# Mutations in a nanobody modelled against a DUF192 domain-containing protein

The starting design was a 122-residue nanobody (VHH) placed against a DUF192 domain-containing protein from Sphingomonadales. All structures and binding outcomes described here came from computation, not experiment.

Target sequence: MAAALSLSACSQQAPAPAPEPSAEAGNTHPVSGLEVIPVTVTTDDGTHTFAAELADTPDAQQRGLMFRTEMAPDEAMIFPYDQPDIRSFWMRNTVLPLDIIFIDAEGRIINIADGVPYAENSVMSEREAIAVLELNQGRAEELGIGPGDLVEW

Starting nanobody: EVQLQASGGGFVQPGGSLRLSCAASGSTSGISEVGWFRQAPGKEREFVSAISLGRRTISYYADSVKGRFTISRDNSKNTVYLQMNSLRAEDTATYYCAPILKLRAFSFSGYWGQGTQVTVSS

Here is the predicted structure of the unmutated complex.
């Protein structure tokens, strides 16, 4: 008579994953250490809010989203400047496909350029911009964001 | 230090053509592209066209000038050209050429020169 079921070691559930810090407005971003601020875009159909890393120093602006492999749909990076000027952006070392949104001194969108991963050509604001907003590529179209819409940060 | 000099502006009737020249002197090291820009009286400066200086030629244009303007370069003369065809009154402006530096978020502050006047009127 050999029907002894050996008791299995207690099945132990793996510990729940630790909560990961998320980028929220008013905090610092866990990857870059940059301040995260709310940025709103107002269209004819409503207002859209992004949690944007604030790239307001020369080093942060030069780095941008280089080497970043993930960005949530409601996350962004904003590049403010002291003076209006034509802005030239480059996708060097940037694997994330981006919408690159140029913003004039009144907060209105000038044009939106495609940020193609690793593209060698510059993308340009069509007029003088005071800020640039970068979103995941396609987010502007998805949300109906376009030239003339108001951006506030 | 590079210096870019725009020339070739003038007076032309609507539908006419002009060719602008942007001659470089000094070192072009670190410049990836040369751009053409314009500013009409009382308006902001705006982008017109740019061309790469590397081995591959890449050209691009503002929507307002696509199909009418052609940018080109002659590296043997360190010169970039802007051929402007089918000119319209709204093309009236001072035209500038400027270097585009190899920076992720480049600013043109401090690189604007005198420019060259283009006037399109009947």
């Amino acid at each position: 008579m050999a029907a002894a079921l050996s008791l299995s070691a207690c099945s132990q559930q793996a510990p729940a994953p630790a909560p990961e810090p998320s980028a929220e407005a008013g905090n610092t971003h866990p990857v870059s250490g940059l301040e995260v601020i709310p940025v709103t875009v107002t269209t004819d159909d409503g207002t859209h809010t992004f949690a944007a890393e604030l790239a307001d120093t020369p080093d942060a602006q030069q780095r941008g989203l280089m080497f970043r492999t993930e960005m949530a749909p409601d996350e962004a990076m904003i590049f403010p400047y002291d003076q209006p000027d034509i802005r030239s952006f480059w996708m060097r070392n940037t694997v994330l496909p981006l919408d690159i949104i140029f913003i004039d001194a009144e907060g209105r969108i000038i044009n939106i350029a495609d940020g193609v991963p690793y593209a060698e050509n510059s993308v340009m604001s069509e007029r003088e911009a005071i800020a640039v907003l970068e979103l995941n590529q396609g987010r502007a179209e998805e949300l109906g964001i376009g030239p003339g819409d108001l951006v506030e940060w | 230090e590079v210096q870019l000099q725009a020339s070739g502006g003038g007076f032309v009737q609507p539908g006419g053509s002009l060719r602008l020249s942007c001659a470089a002197s000094g070192s072009t090291s670190g410049i990836s592209e040369v751009g053409w820009f314009r500013q009409a009286p009382g308006k902001e400066r705006e982008f017109v066209s740019a061309i790469s200086l590397g081995r591959r030629t890449i050209s691009y244009y503002a929507d307002s000038v696509k199909g009418r303007f052609t940018i080109s370069r002659d590296n043997s003369k360190n010169t970039v050209y802007l051929q402007m065809n089918s000119l319209r009154a709204e093309d009236t402006a001072t035209y500038y050429c400027a270097p585009i530096l190899k920076l992720r978020a480049f600013s043109f502050s401090g690189y604007w020169g005198q420019g060259t006047q283009v006037t399109v009127s009947s």

Residues are numbered sequentially along each chain, without an antibody scheme. The nanobody sat on the target through CDR3, one CDR1 residue and part of its framework. In CDR3, R104 lay against target Q62 and F89 and formed a salt bridge with E134, while K102 rested on W90 and S107 hydrogen-bonded to D85. Binder F37, F47, Y60, I100 and F108 gathered around target M124, with F37 and F108 also touching I86. CDR1 E33 hydrogen-bonded to target S122, and framework E44 paired with target R127.

Each mutant was compared with the baseline, the best design up to that point.

## S32G and S107R

The S32G/S107R mutant was predicted to bind far more weakly. Binder S32 had made no steady contact, whereas S107 had hydrogen-bonded to target D85. Arginine might pair with that aspartate, but it is much longer than serine and would bring positive charge near target R87. The mutant could not be placed with confidence, and neither mutation could be singled out.

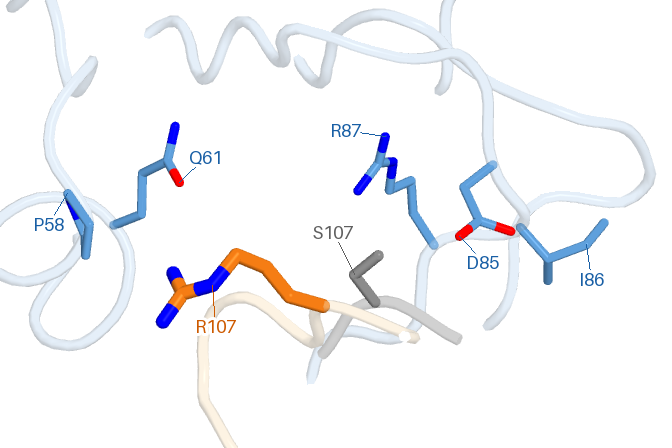
S107R is shown with target D85, I86 and R87, with the old side chain gray, the new one orange and target residues blue. The close-ups each come from a single predicted structure, whose polar contacts are dashed; a bond that most other predictions lack is treated as absent in the text.

## L103F and F108N

L103F with F108N left the nanobody a weaker predicted binder. In CDR3, L103 had only grazed target Q62 and S88, while F108 had covered I86 and M124. A small polar asparagine would plausibly suit that hydrophobic surface poorly, but no reliable pose emerged, and L103F may also have contributed.

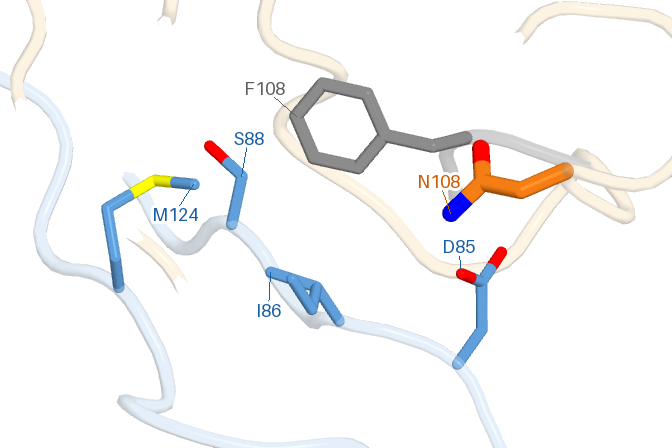
F108N is shown near target D85, I86, S88 and M124, with the mutant laid onto the earlier design's pose.

## S107T

Once S107T was made, the modelled grip was about as tight as the baseline's. Threonine kept a hydroxyl, which bonded to target R87 instead of D85, and it still lay against D85. One polar contact appeared to stand in for another, and the baseline kept S107.

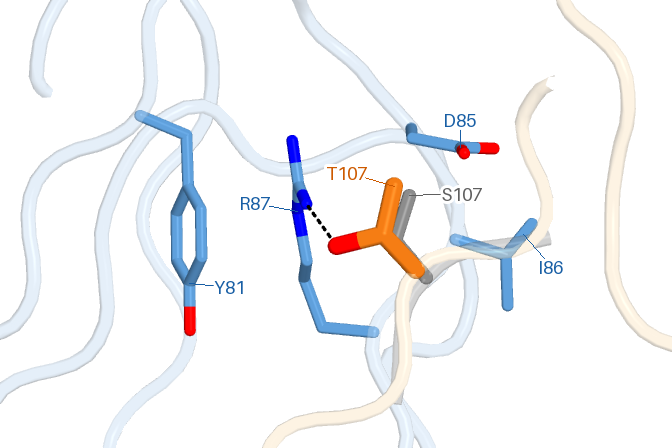
S107T is shown with target Y81, D85, I86 and R87.

## E33H

The predicted effect of E33H was detrimental. The CDR1 glutamate had bonded to both the side chain and backbone of target S122, whereas histidine simply rested against N121. Binder Y60 also lost its hold on S122. The carboxylate probably anchored this loop in a way the imidazole could not.

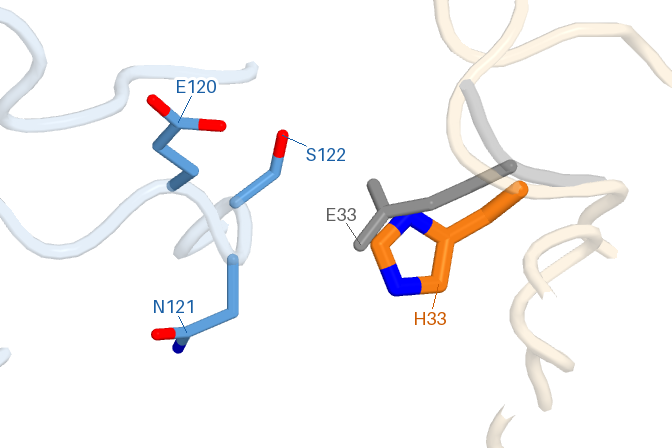
E33H is shown with target E120, N121 and S122.

## I31V and R104Y

I31V with R104Y made the nanobody a far stronger predicted binder. CDR1 position 31 had no steady target contact before or after. At position 104, tyrosine gave up the salt bridge to target E134 but hydrogen-bonded to that residue and to the L65 backbone, while its main chain paired with that of W90. It retained contact with Q62 and F89 and also reached G64, M66 and F79.

These contacts suggested a largely hydrophobic pocket with polar partners for a hydroxyl, although this mutant alone could not separate the two mutations. Binder S107 and F108 lost their bonds to target D85. Both mutations entered the baseline.

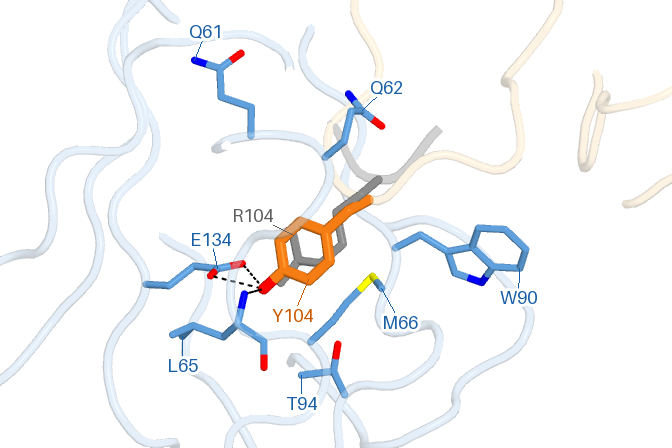
R104Y is shown with target Q61, Q62, L65, M66, W90, T94 and E134.

## K102R and Y104R

With K102R and Y104R in place, the nanobody was expected to hold the target far more loosely. R102 lay on target W90, as lysine had. R104 restored the E134 salt bridge but lacked tyrosine's contacts with G64 and F79 and its bond to the L65 backbone. Since V31 was still present, the result suggested that tyrosine had driven the preceding gain, with K102R remaining a confounder.

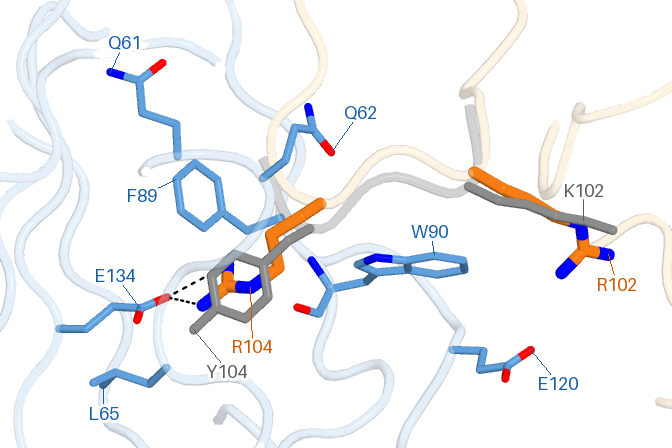
Y104R and K102R are shown with target Q61, Q62, L65, F89, W90, E120 and E134.

## F108V

F108V was predicted to be severely detrimental. The baseline phenylalanine had spanned target I86, S88 and M124, and the valine mutant had no dependable pose. Valine is also hydrophobic, so the loss suggested that this surface needed the ring's reach or flat shape.

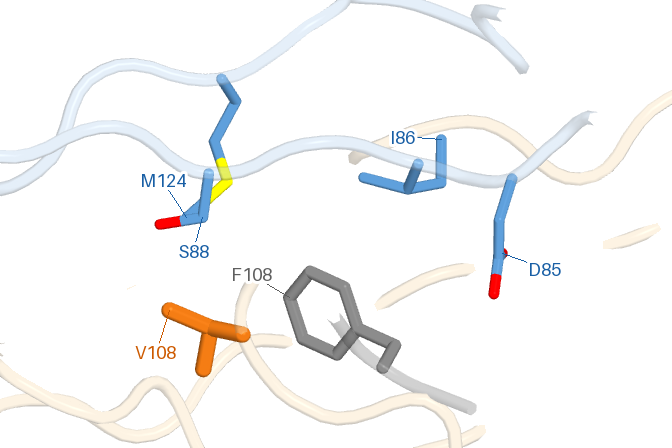
F108V is shown near target D85, I86, S88 and M124, with the mutant laid onto the earlier design's pose.

## Y104W

Y104W left a much weaker predicted binder. Tryptophan touched only target P58 and Q62, losing the deeper contacts and all of tyrosine's hydrogen bonds. Neighbouring binder A105 also let go of Q61 and Q62. The larger indole, which has no hydroxyl, apparently fitted the pocket poorly.

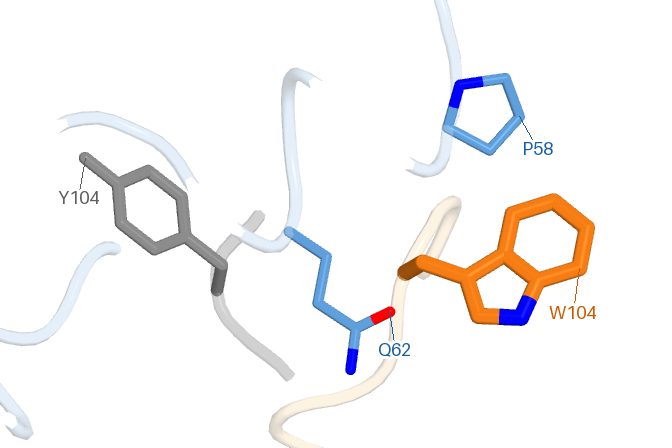
Y104W is shown with target P58 and Q62, with the old binder laid onto the new pose.

## Y104G and F108L

Once Y104G and F108L were introduced, the modelled grip was far looser. Glycine, with no side chain to fill the pocket, only brushed target S88 and W90. L108 kept I86 and gained a backbone bond to D85, but no longer reached S88 or M124. Both sites lost packing, so the cost could not be divided between them.

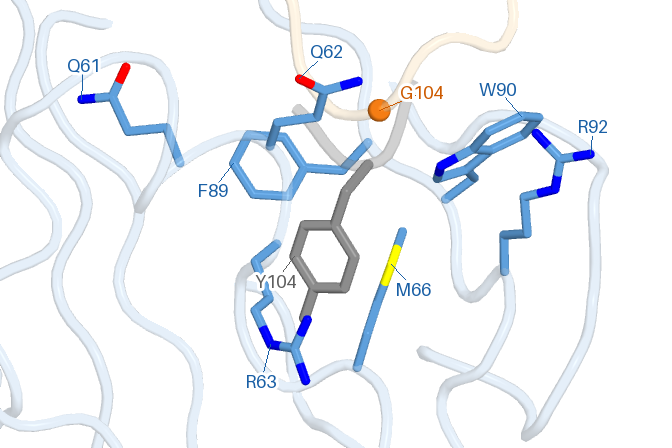
Y104G is shown with target Q61, Q62, R63, M66, F89, W90 and R92.

## S109G

S109G was predicted to be beneficial. This CDR3 serine had scarcely met target D85, whereas glycine bonded to it through the main chain. Binder S107 gained packing and a hydrogen bond with target R87, and the Y104 backbone bonded to Q62, although F108 lost contact with S88. Glycine's flexibility may have let the loop settle closer to the target. S109G joined I31V and R104Y in the baseline.

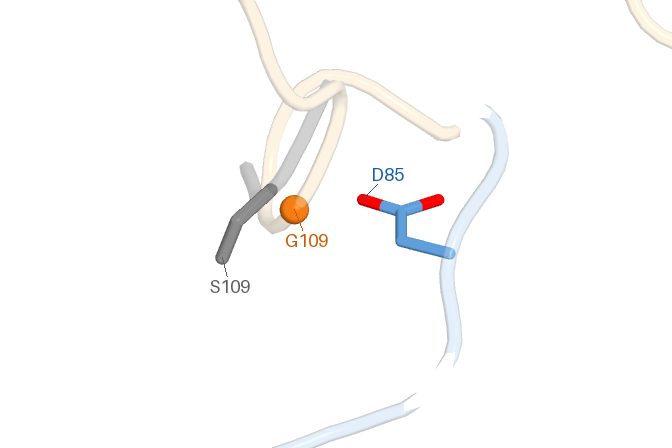
S109G is shown with target D85.

## I100Q

I100Q made the nanobody a far weaker predicted binder. Glutamine still lay against target M124, as isoleucine had, and added a hydrogen bond to S88. Elsewhere, binder E33 lost a bond to target S122, and E44 lost one to the E128 backbone. The local contacts did not explain so large a drop; burying a polar amide in the hydrophobic cluster around M124 may have been costly.

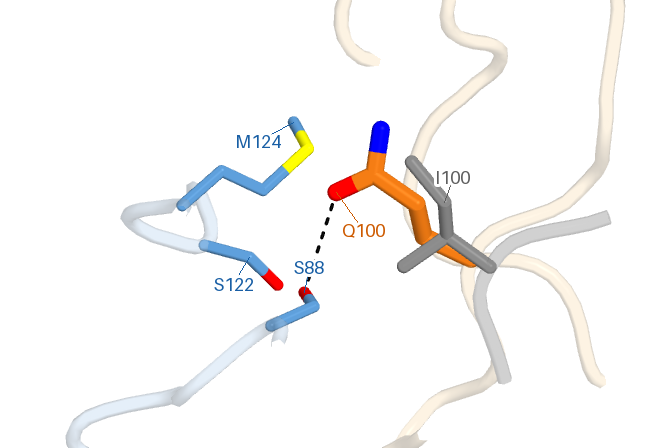
I100Q is shown with target S88, S122 and M124.

## K102R

With K102R alone, the expected grip matched the baseline's, and lysine was retained. Both long, positively charged side chains rested on target W90. This tolerance pointed to Y104R as the likely cause of the loss in the earlier K102R/Y104R mutant.

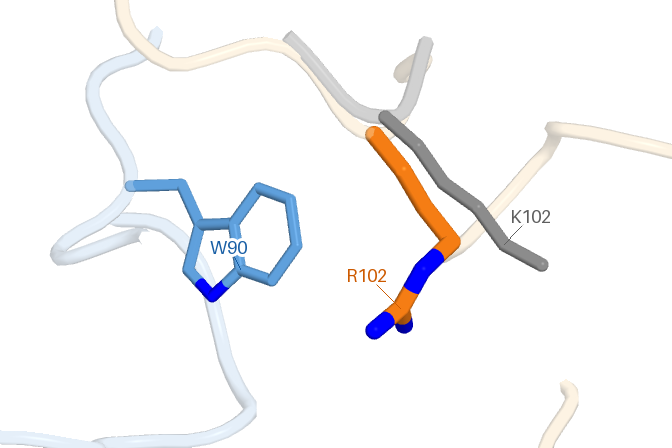
K102R is shown with target W90.

## L103S and Y104W

The L103S/Y104W mutant was predicted to bind far more weakly. Serine gave up leucine's contact with target Q62 and only skimmed W90. Tryptophan here reached G64, F79 and F89 and kept the main-chain pairing with W90, but it missed M66 and the bonds to L65 and E134. Aromatic packing alone seemed insufficient, although L103S may have shared in the loss.

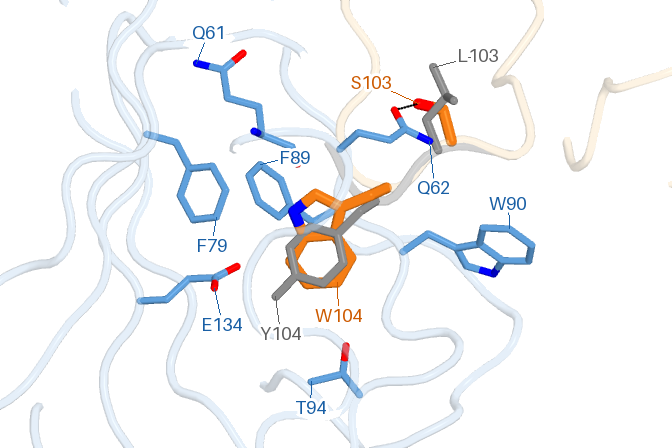
Y104W and L103S are shown with target Q61, Q62, F79, F89, W90, T94 and E134.

## Y104N

Y104N left a much poorer predicted binder, whose position on the target was uncertain. Asparagine can form hydrogen bonds, but it was probably too short and polar to pack against target M66, F79 and F89 while reaching L65 and E134.

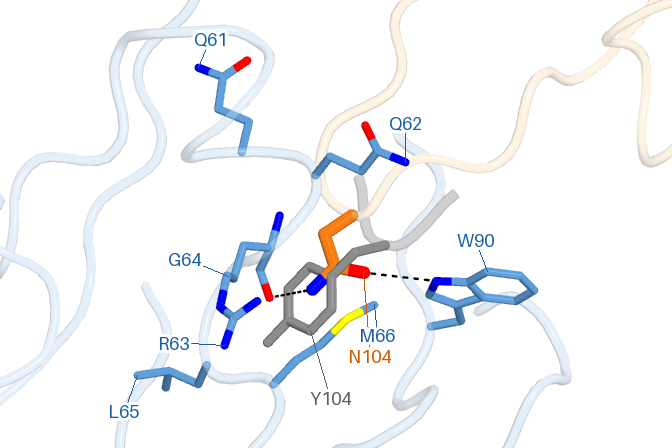
Y104N is shown with target Q61, Q62, R63, G64, L65, M66 and W90.

## Y104W

Once Y104W was made alone on the G109 baseline, the modelled grip was far looser. Tryptophan lay against target Q61, Q62, G64 and F89, but lost M66, F79 and every hydrogen bond that tyrosine had made. The indole's contacts differed among the mutants that carried it, yet it never bonded to L65 or E134.

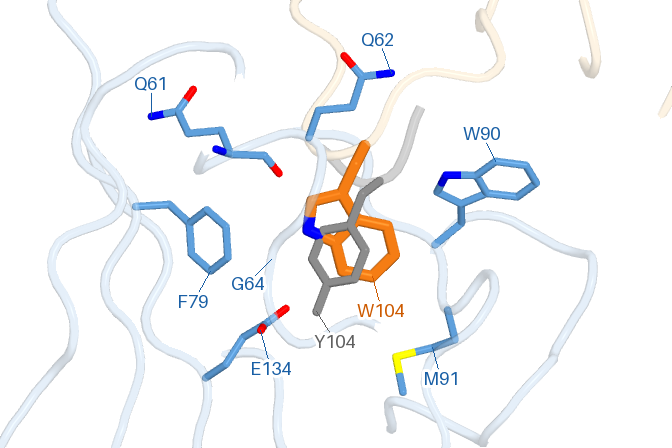
Y104W is shown with target Q61, Q62, G64, F79, W90, M91 and E134.

## The final design

The best design carried I31V, R104Y and S109G. It had a confidently modelled interface and was predicted to bind far more strongly than the starting nanobody.

Final nanobody: EVQLQASGGGFVQPGGSLRLSCAASGSTSGVSEVGWFRQAPGKEREFVSAISLGRRTISYYADSVKGRFTISRDNSKNTVYLQMNSLRAEDTATYYCAPILKLYAFSFGGYWGQGTQVTVSS

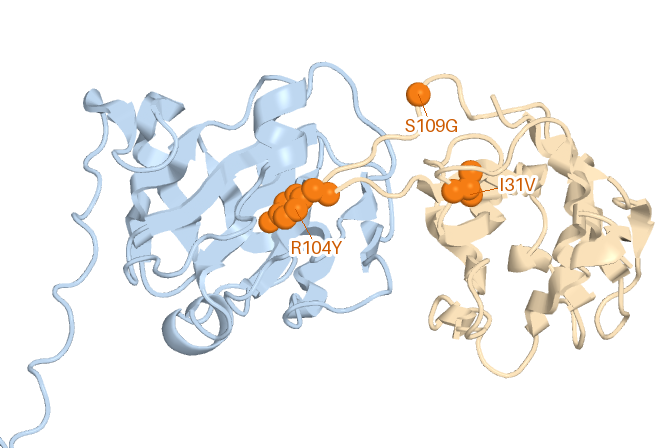
The final complex is shown with the target pale blue, the binder pale orange and the side chains that differ from the start as orange spheres.

## What the target favored

The predictions most clearly favored tyrosine at binder position 104, combining ring packing against target M66, F79 and F89 with hydrogen bonds to L65 and E134. Tryptophan and asparagine fared much worse there, as did the mutants carrying arginine or glycine.

Around target I86 and M124, they favored hydrophobic side chains of sufficient size: phenylalanine over valine at binder position 108, and isoleucine over glutamine at 100. Glutamate was preferred to histidine at position 33, facing target S122, and glycine to serine at 109, where the backbone met target D85. Position 102 accepted lysine or arginine against target W90, and 107 accepted serine or threonine near D85 and R87. Overall, the predictions argued against shrinking the aromatic anchors, enlarging Y104, or trading hydrophobic fit for an extra polar contact.